Side-chain swaps in an antibody Fv against the molybdopterin synthase sulfur carrier subunit

The starting design is an antibody Fv modelled against a largely helical patch of the molybdopterin synthase sulfur carrier subunit from Micrococcales.

Starting design: VH: DVQLQESGPSLVKPSQTLSLTCSVTGDSITNDIWSWIRKFPGNRLEYMGYVGYNGNPLYNPSLKSRISITRDTSKNQYYLDLNSVTTEDTATYYCANYLAEYWGQGTLVTVSA VL: DIVLTQSPATLSVTPGNSVSLSCRASQSVMIFLHWYQQKSHESPRLLIKFANELESGIPSRFSGSGSGTDFTLSINSVETEDFGMYFCQQGLQTLFTFGGGTKLEIK

Target: MATVTVRYFAAARAAAGGLDQETVEADTPESAFAALVATHGPELARVVGISSYLLDGVSLSREALGERVVGAVRIDVLPPFAGG

Backbone model:
Amino acid sequence: MATVTVRYFAAARAAAGGLDQETVEADTPESAFAALVATHGPELARVVGISSYLLDGVSLSREALGERVVGAVRIDVLPPFAGG
Amino acid sequence: DVQLQESGPSLVKPSQTLSLTCSVTGDSITNDIWSWIRKFPGNRLEYMGYVGYNGNPLYNPSLKSRISITRDTSKNQYYLDLNSVTTEDTATYYCANYLAEYWGQGTLVTVSA
Amino acid sequence: DIVLTQSPATLSVTPGNSVSLSCRASQSVMIFLHWYQQKSHESPRLLIKFANELESGIPSRFSGSGSGTDFTLSINSVETEDFGMYFCQQGLQTLFTFGGGTKLEIK
């Protein structure tokens, strides 16, 4: 169980009720996302699904979302920008 | 305890509007996202749509302009209106919250002349 | 639309044996996959949310696994009360879709 702080950017912030960040207890990045989606609803699930991620400032691949995290970590949710 | 109860007619004639009410007790409907799900004969489930935290709905495209999901926070109720029904709309209709932790008992609506 | 394909369509089992039910998605749904049970004349009941989270009040003989496109619901030591329909549902792409179901029946 880790203390996971998720920072929301752009569309992710809107989908999270306007919050800049939240902290949850979770074992993995994806279980943290599940808890936050349970709170905020299906638009956050959609936005998370199209986003890229950083774990403590380092690129976090989609395949790594299931890997255990420990201690206190920060995950940034970075949706794609419109237009290109 | 959160409880959901569907109410409305059990028989509707083709071309009429099917109107159902879901009464929610045990929590305010402003605290969740509320959906309508139906089950056809033959065990096929269809997610019809929901009404979100801000009162805005999202609908299954297959139902297009036939469907309306609304809520009344003062009565703690939300509603389904399905226009221009046919016999293909015969189903058991359920209300449920977004994560489907809570379900109504379901109400069978038969569309028949 | 994300299509969910459940297999087998029917699974016959003797009580006390264990079974696994499959749900395959046409594209990744990450962990946003939920499992429901529906017995005759009852409302659906949520069993597993987010691929592997057991819902409160559900017996521990139920478990879920998988991520992405391939998901499994496992029932360890099936009991007579477990017979009925099982559905998976994806919650990633709006509007959500259900699988066609697996009927679990007594052998």
């Amino acid at each position: 169980m880790a203390t996971v702080t998720v920072r929301y950017f752009a569309a992710a912030r809107a989908a999270a009720g306007g919050l800049d960040q939240e902290t949850v207890e979770a074992d993995t990045p994806e279980s943290a996302f599940a808890a936050l989606v349970a709170t905020h609803g299906p638009e956050l699930a959609r936005v998370v699904g199209i986003s890229s991620y950083l774990l403590d400032g380092v690129s976090l691949s989609r395949e790594a979302l299931g890997e255990r995290v420990v201690g206190a970590v920060r995950i940034d949710v970075l949706p794609p920008f419109a237009g290109g | 305890d959160v409880q959901l109860q569907e109410s409305g007619p059990s028989l509707v004639k083709p071309s009429q509007t099917l109107s159902l009410t879901c009464s929610v007790t045990g929590d305010s409907i402003t605290n969740d996202i509320w959906s309508w799900i139906r089950k056809f004969p033959g065990n096929r489930l269809e997610y019809m749509g929901y009404v979100g935290y801000n009162g805005n709905p999202l609908y299954n495209p297959s139902l297009k302009s036939r469907i309306s999901i609304t809520r009344d926070t003062s009565k703690n109720q939300y509603y389904l209106d399905l226009n221009s029904v046919t016999t293909e709309d015969t189903a058991t209709y359920y209300c449920a919250n977004y994560l489907a932790e809570y379900w109504g008992q379901g109400t069978l609506v038969t569309v028949s002349a | 639309d994300i299509v969910l394909t459940q297999s087998p369509a029917t699974l016959s089992v003797t009580p006390g044996n264990s079974v696994s039910l499959s749900c395959r998605a046409s594209q990744s749904v990450m962990i946003f996959l939920h499992w429901y049970q529906q017995k005759s004349h009852e409302s659906p009941r949520l069993l597993i949310k987010f691929a592997n989270e057991l819902e409160s009040g559900i017996p521990s003989r139920f478990s879920g696994s998988g991520s992405g496109t391939d998901f499994t619901l496992s029932i360890n030591s099936v009991e007579t009360e477990d017979f009925g329909m099982y559905f998976c549902q994806q919650g990633l792409q709006t509007l959500f879709t259900f699988g066609g179901g697996t009927k679990l029946e007594i052998k």

Numbering is sequential along each chain. Binder residues are marked VH or VL, and unmarked residues belong to the target. All structures and outcomes here are computed rather than measured, so real binding may differ.

At the start, VH Ile33, VH Tyr50, VH Tyr98 and VL Phe96 gather around the target's Pro42. VH Tyr53 hydrogen-bonds to the backbone of Thr39 and rests against His40. Along the helices, VL Ile31 meets Glu30, VL Phe32 lies on Val37 and Ala45, VL Phe50 covers Ala34, Val37 and Ala38, and VH Leu99 also touches Ala38. Each variant is made from, and compared with, the incumbent: the best design so far.

1. What does VL Phe32Tyr/Leu92Phe do? It is strongly disfavored by the calculation. VL Phe32 lies on nonpolar side chains, while VL Leu92 only grazes Ala45, Arg46 and Gly49. An added hydroxyl or a bulkier ring may fit poorly here, but the variant has no reliable pose to show which.

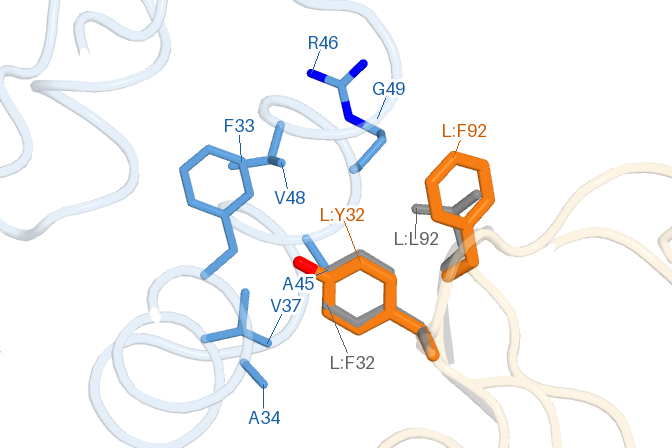
VL Phe32Tyr/Leu92Phe overlaid on the incumbent's pose near Val37, Ala45 and Arg46, with old side chains gray, new ones orange and target residues blue. In every panel, a dashed line is a polar contact in that particular model; only those that persist from model to model count as bonds in the text.

2. How does VL Phe32Tyr/Phe50Val fare? It is predicted to impair binding greatly. Both original rings touch Val37, and valine probably covers less of that helix than VL Phe50 does. The tyrosine may also contribute.

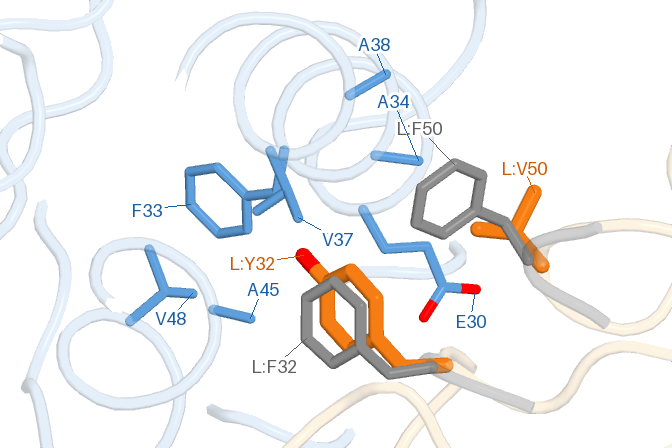
VL Phe32Tyr/Phe50Val overlaid near Ala34, Val37, Ala38 and Ala45.

3. What follows from VH Leu99Phe with VL Leu92Asp/Phe96Tyr? The predicted effect is strongly negative. The swaps enlarge the side chains meeting Ala38 and Pro42 and put a charge near Arg46. Crowding is possible, though the complex is too uncertain to confirm it.

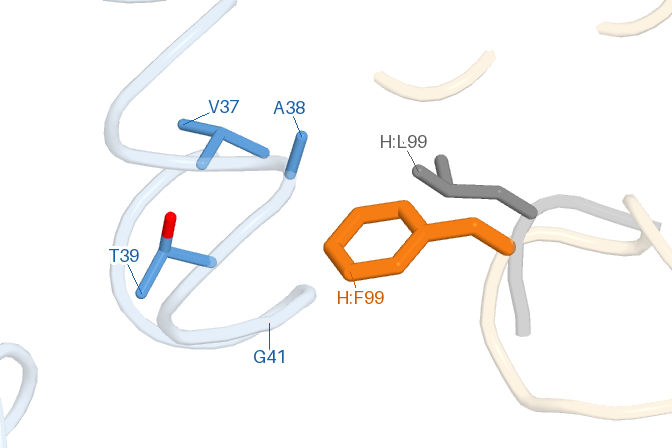
VH Leu99Phe overlaid beside Val37, Ala38, Thr39 and Gly41.

4. What about VH Tyr53Arg/Tyr98Ile with VL Met30Leu? This is expected to be a much weaker binder. It replaces both the tyrosine bonded to Thr39 and the one lying over Gly41 and Pro42. Those losses could matter more than changing the lightly engaged VL Met30, but no swap is isolated.

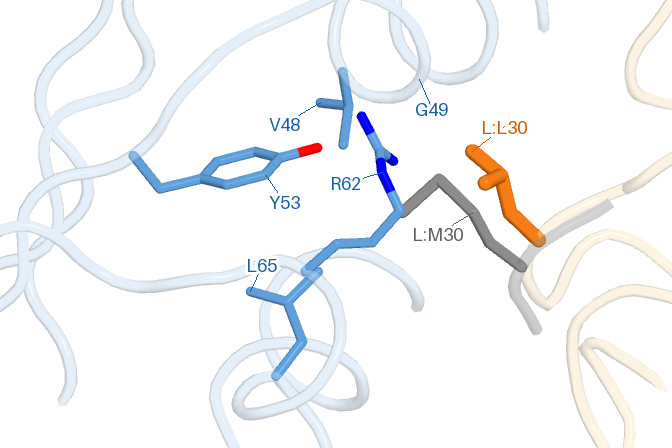
VL Met30Leu overlaid among target Val48, Tyr53, Arg62 and Leu65.

5. How does VH Tyr98Leu with VL Ile31Met/Phe96Asn compare? It is predicted to be highly deleterious. Two rings leave Pro42, and the side chain against Glu30 changes too. Polar asparagine is plausibly a poor partner for proline's hydrocarbon ring.

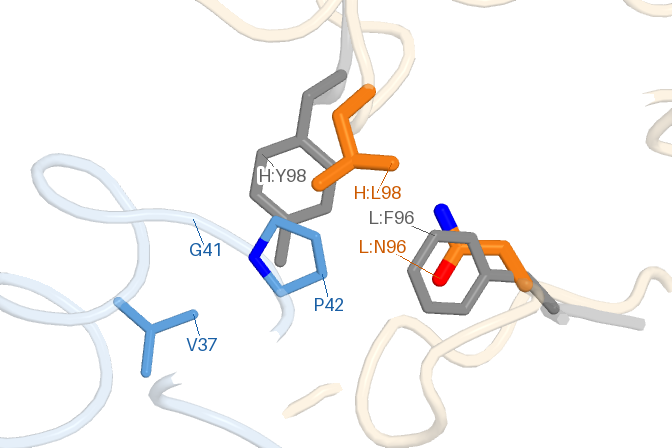
VH Tyr98Leu and VL Phe96Asn overlaid around Val37, Gly41 and Pro42.

6. What happens with VH Tyr50Thr and VL Met30Gln/Phe32Leu? The calculation disfavors it heavily. Smaller side chains replace the rings on Pro42 and on Val37 and Ala45, while glutamine brings polarity near Val48 and Leu65. Reduced nonpolar cover may be the cause.

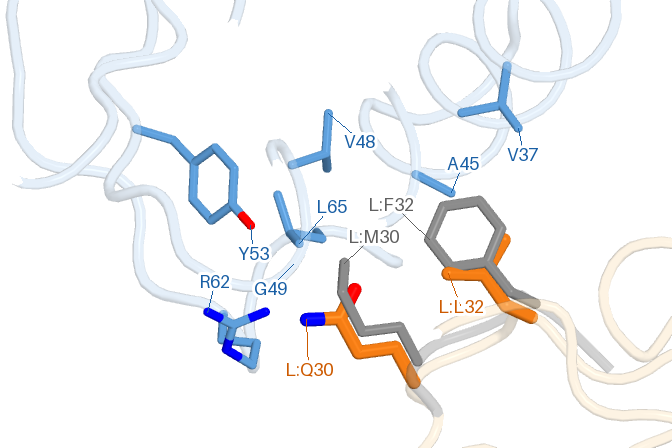
VL Met30Gln/Phe32Leu overlaid near Val37, Ala45, Val48 and Leu65.

7. What is the effect of VH Glu101Gln with VL Phe96Tyr? The pair is predicted to impair binding severely. VH Glu101 has no lasting target contact, whereas VL Phe96 sits against Pro42. A hydroxyl there may be unwelcome, consistent with variant 3, although removing the glutamate's charge could act indirectly.

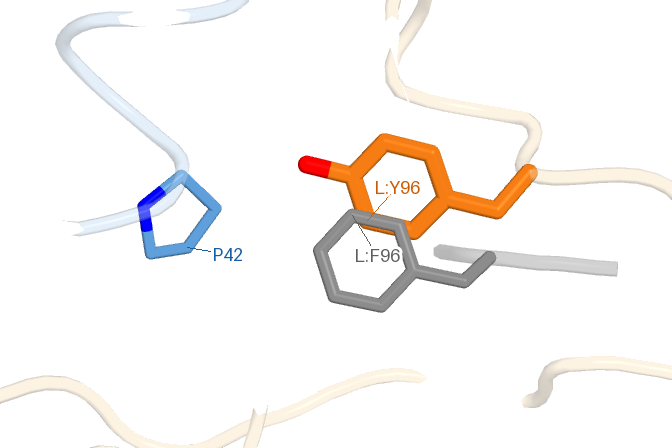
VL Phe96Tyr beside Pro42.

8. Where does VH Tyr98Ile with VL Phe50Trp/Phe96Trp land? Its predicted effect is large and negative. Tryptophans may be too big for the spaces beside Val37 and Pro42, and branched isoleucine cannot offer Gly41 a flat face. No dependable pose emerges to distinguish these possibilities.

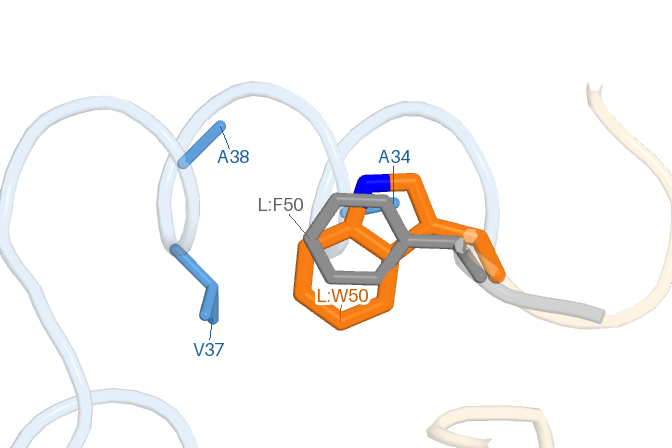
VL Phe50Trp overlaid against Ala34, Val37 and Ala38.

9. What comes of VH Tyr98Phe with VL Met30Val? A far weaker binder is expected. The first swap keeps the ring that met Gly41 and Pro42, and the second shortens a side chain that only brushed the target. These contacts do not explain so large a drop.

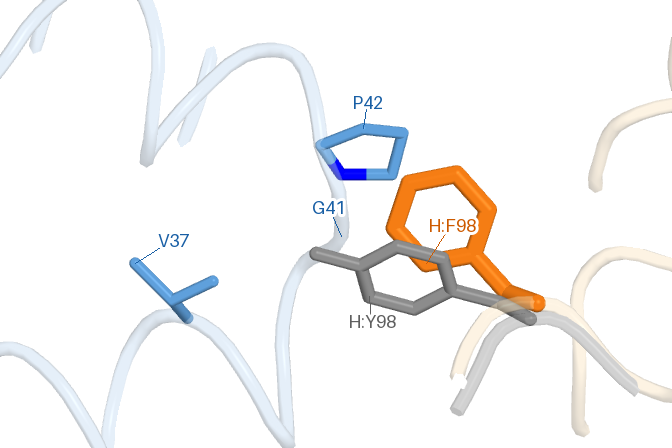
VH Tyr98Phe overlaid on Val37, Gly41 and Pro42.

10. How does VH Tyr53Arg/Tyr98Arg with VL Phe50Asp turn out? It is predicted to be very deleterious. Three aromatic contacts, spanning Ala34 to Pro42, give way to charged groups. Burying charge is costly, and this mostly uncharged stretch probably offers little compensation.

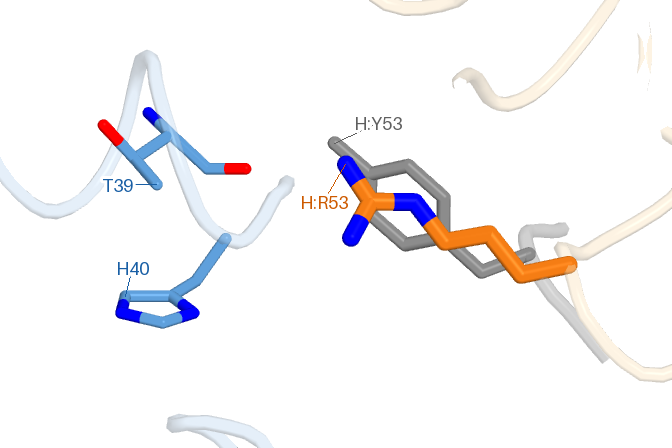
VH Tyr53Arg overlaid beside Thr39 and His40.

11. What does VH Tyr53Val with VL Phe32Gly/Leu92Gly bring? It is sharply disfavored by the calculation. Valine cannot make the side-chain hydrogen bond to Thr39, and glycine leaves nothing to cover Val37 and Ala45. The glycines may also loosen their loops.

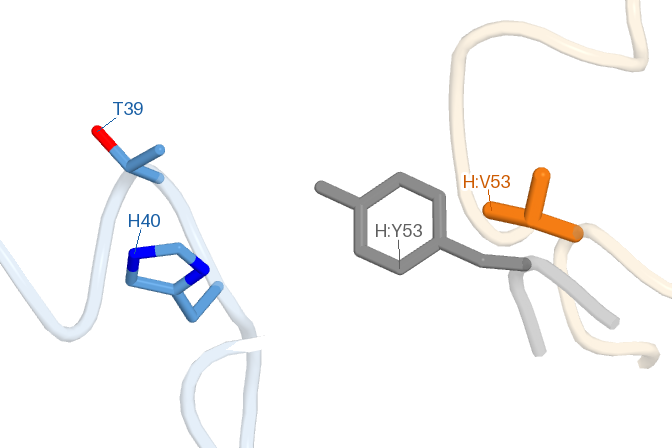
VH Tyr53Val overlaid next to Thr39 and His40.

12. And VH Tyr98Leu/Leu99Phe with VL Phe96Leu? The predicted effect is strongly negative, so the starting design remains the incumbent. Two rings are removed around Pro42 and one is added by Ala38. Every variant lacking a ring at VH 98 has fared badly, which suggests it matters, though other swaps always came along.

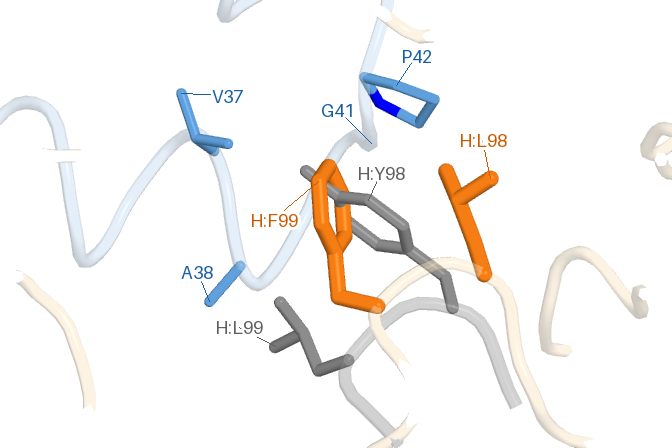
VH Tyr98Leu/Leu99Phe overlaid near Val37, Ala38, Gly41 and Pro42.

13. How does VL Gly91Ile/Phe96Met fare? It is predicted to improve binding and becomes the incumbent. Methionine keeps the Pro42 contact, and isoleucine, like the glycine before it, only grazes Ala45. The gains appear at the unchanged VL Leu92, which forms a backbone-to-backbone hydrogen bond with Arg46 and settles against Gly49. The pair may reseat the loop, but neither swap can be credited alone.

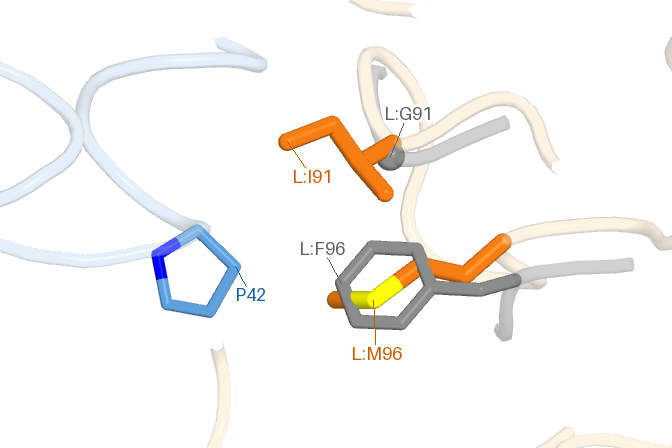
VL Gly91Ile/Phe96Met with Pro42.

14. What happens with VH Leu58Ile and VL Met30Phe/Leu92Ile? This is expected to be a much weaker binder. In the incumbent, VL Met30 rests on Val48 and VL Leu92 engages Arg46 and Gly49, while VH Leu58 makes no consistent contact. A rigid ring, or branching close to the bonded backbone, might disturb that arrangement.

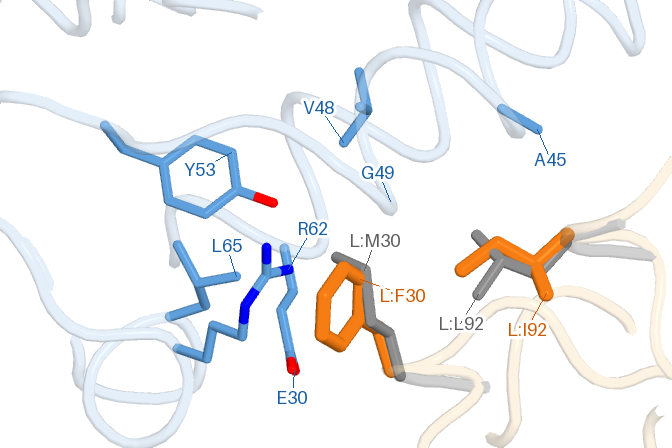
VL Met30Phe/Leu92Ile near Ala45, Val48, Gly49 and Leu65.

15. What does VL Met30Ile/Ile31Phe do? The calculation strongly disfavors it. These neighbors touched Val48 and Glu30, respectively. Reshaping both may crowd the loop against the target, but the variant cannot be placed with confidence.

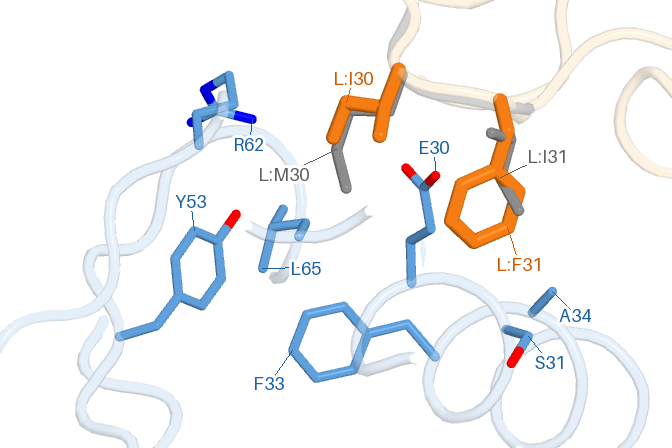
VL Met30Ile/Ile31Phe overlaid near target Glu30, Phe33, Arg62 and Leu65.

16. What comes of VH Ile33Tyr/Tyr53Lys/Tyr98Phe? It is predicted to be beneficial, and all three swaps carry forward. Where the incumbent's VH Ile33 only skimmed the target, tyrosine lies against Gly41, Pro42 and Glu43. VH Phe98 retains Val37, Gly41 and Pro42, and VH Tyr50 gains a hydrogen bond to Arg46. These contacts may outweigh two losses: VH Lys53 gives up the bond to Thr39 and barely reaches His40, and VL Leu92 loses its backbone bond. Unlike in variant 9, VH Tyr98Phe is part of a favored combination here.

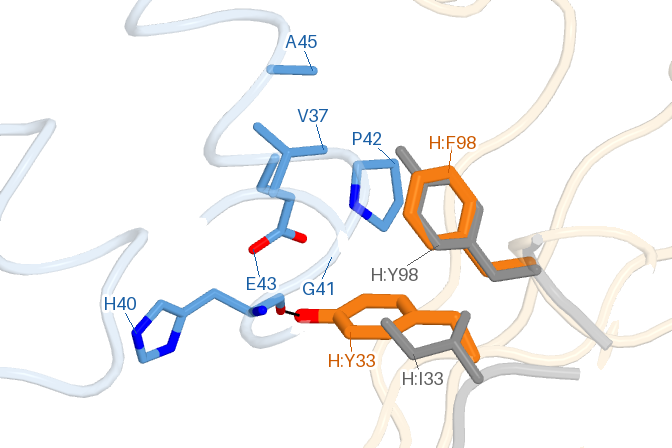
VH Ile33Tyr/Tyr98Phe around Val37, Gly41, Pro42 and Glu43.

17. How does VL Met30Ile/Glu53Gln/Thr94Asn compare? It is favored by the calculation and becomes the incumbent. VL Ile30 keeps methionine's latest contact, Leu65, and adds Glu30 and Arg62. VL Asn94 lies against Arg46 and hydrogen-bonds to it, as an amide can, where threonine hardly touched it. VL Gln53 just reaches Ala34, and VL Phe32 picks up Val48. VL Met30Ile also appeared in variant 15, so the accompanying swaps or the changed background probably account for the difference.

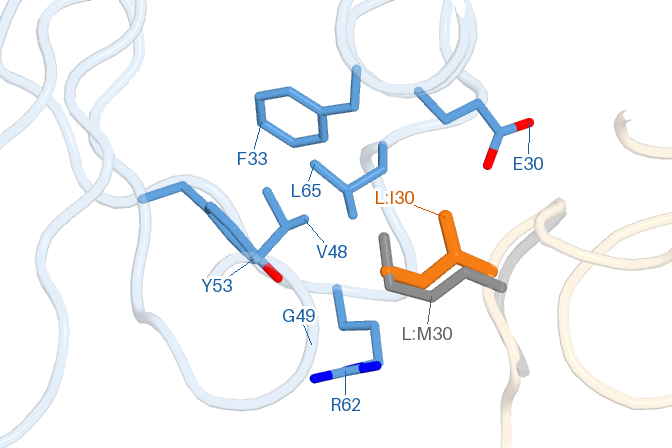
VL Met30Ile among target Glu30, Val48, Arg62 and Leu65.

Variant 17 is the best design overall and is expected to be a much stronger binder than the start. It carries VH Ile33Tyr/Tyr53Lys/Tyr98Phe and VL Met30Ile/Glu53Gln/Gly91Ile/Thr94Asn/Phe96Met.

Final design: VH: DVQLQESGPSLVKPSQTLSLTCSVTGDSITNDYWSWIRKFPGNRLEYMGYVGKNGNPLYNPSLKSRISITRDTSKNQYYLDLNSVTTEDTATYYCANFLAEYWGQGTLVTVSA VL: DIVLTQSPATLSVTPGNSVSLSCRASQSVIIFLHWYQQKSHESPRLLIKFANQLESGIPSRFSGSGSGTDFTLSINSVETEDFGMYFCQQILQNLMTFGGGTKLEIK

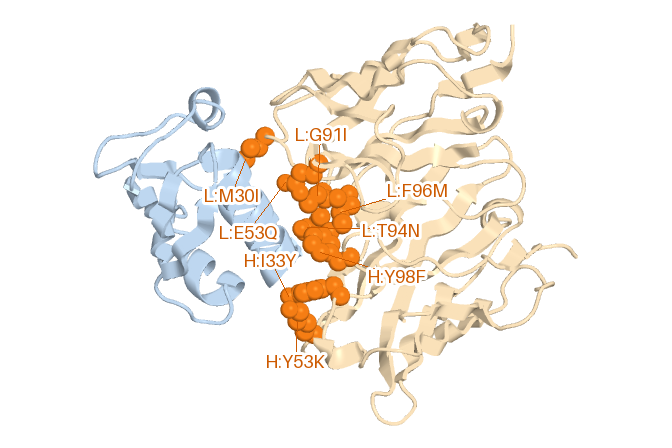
The final complex, with the target pale blue, the binder pale orange and side chains that differ from the start as orange spheres.

What does this target want from a binder? The predictions favor aromatic rings around Pro42, supplied by VH Tyr33, VH Tyr50 and VH Phe98, with flexible, nonpolar VL Met96 alongside, introduced together with VL Ile91. They favor hydrophobic cover over Ala34, Val37, Ala38 and Ala45 from VL Phe32, VL Phe50 and VH Leu99, extended by aliphatic side chains at VL 30, 31 and 92. Neutral polar groups serve the charged residues: in the final model, VH Tyr33 and VH Tyr50 both hydrogen-bond to Glu43, and VL Asn94 to Arg46.

The predictions disfavor combinations that replace VL Phe32 or VL Phe50, remove the ring at VH 98, enlarge VH Leu99, or put tyrosine or tryptophan at VL 96. Because every variant changed several residues, these preferences are firmer for the combinations than for any single swap.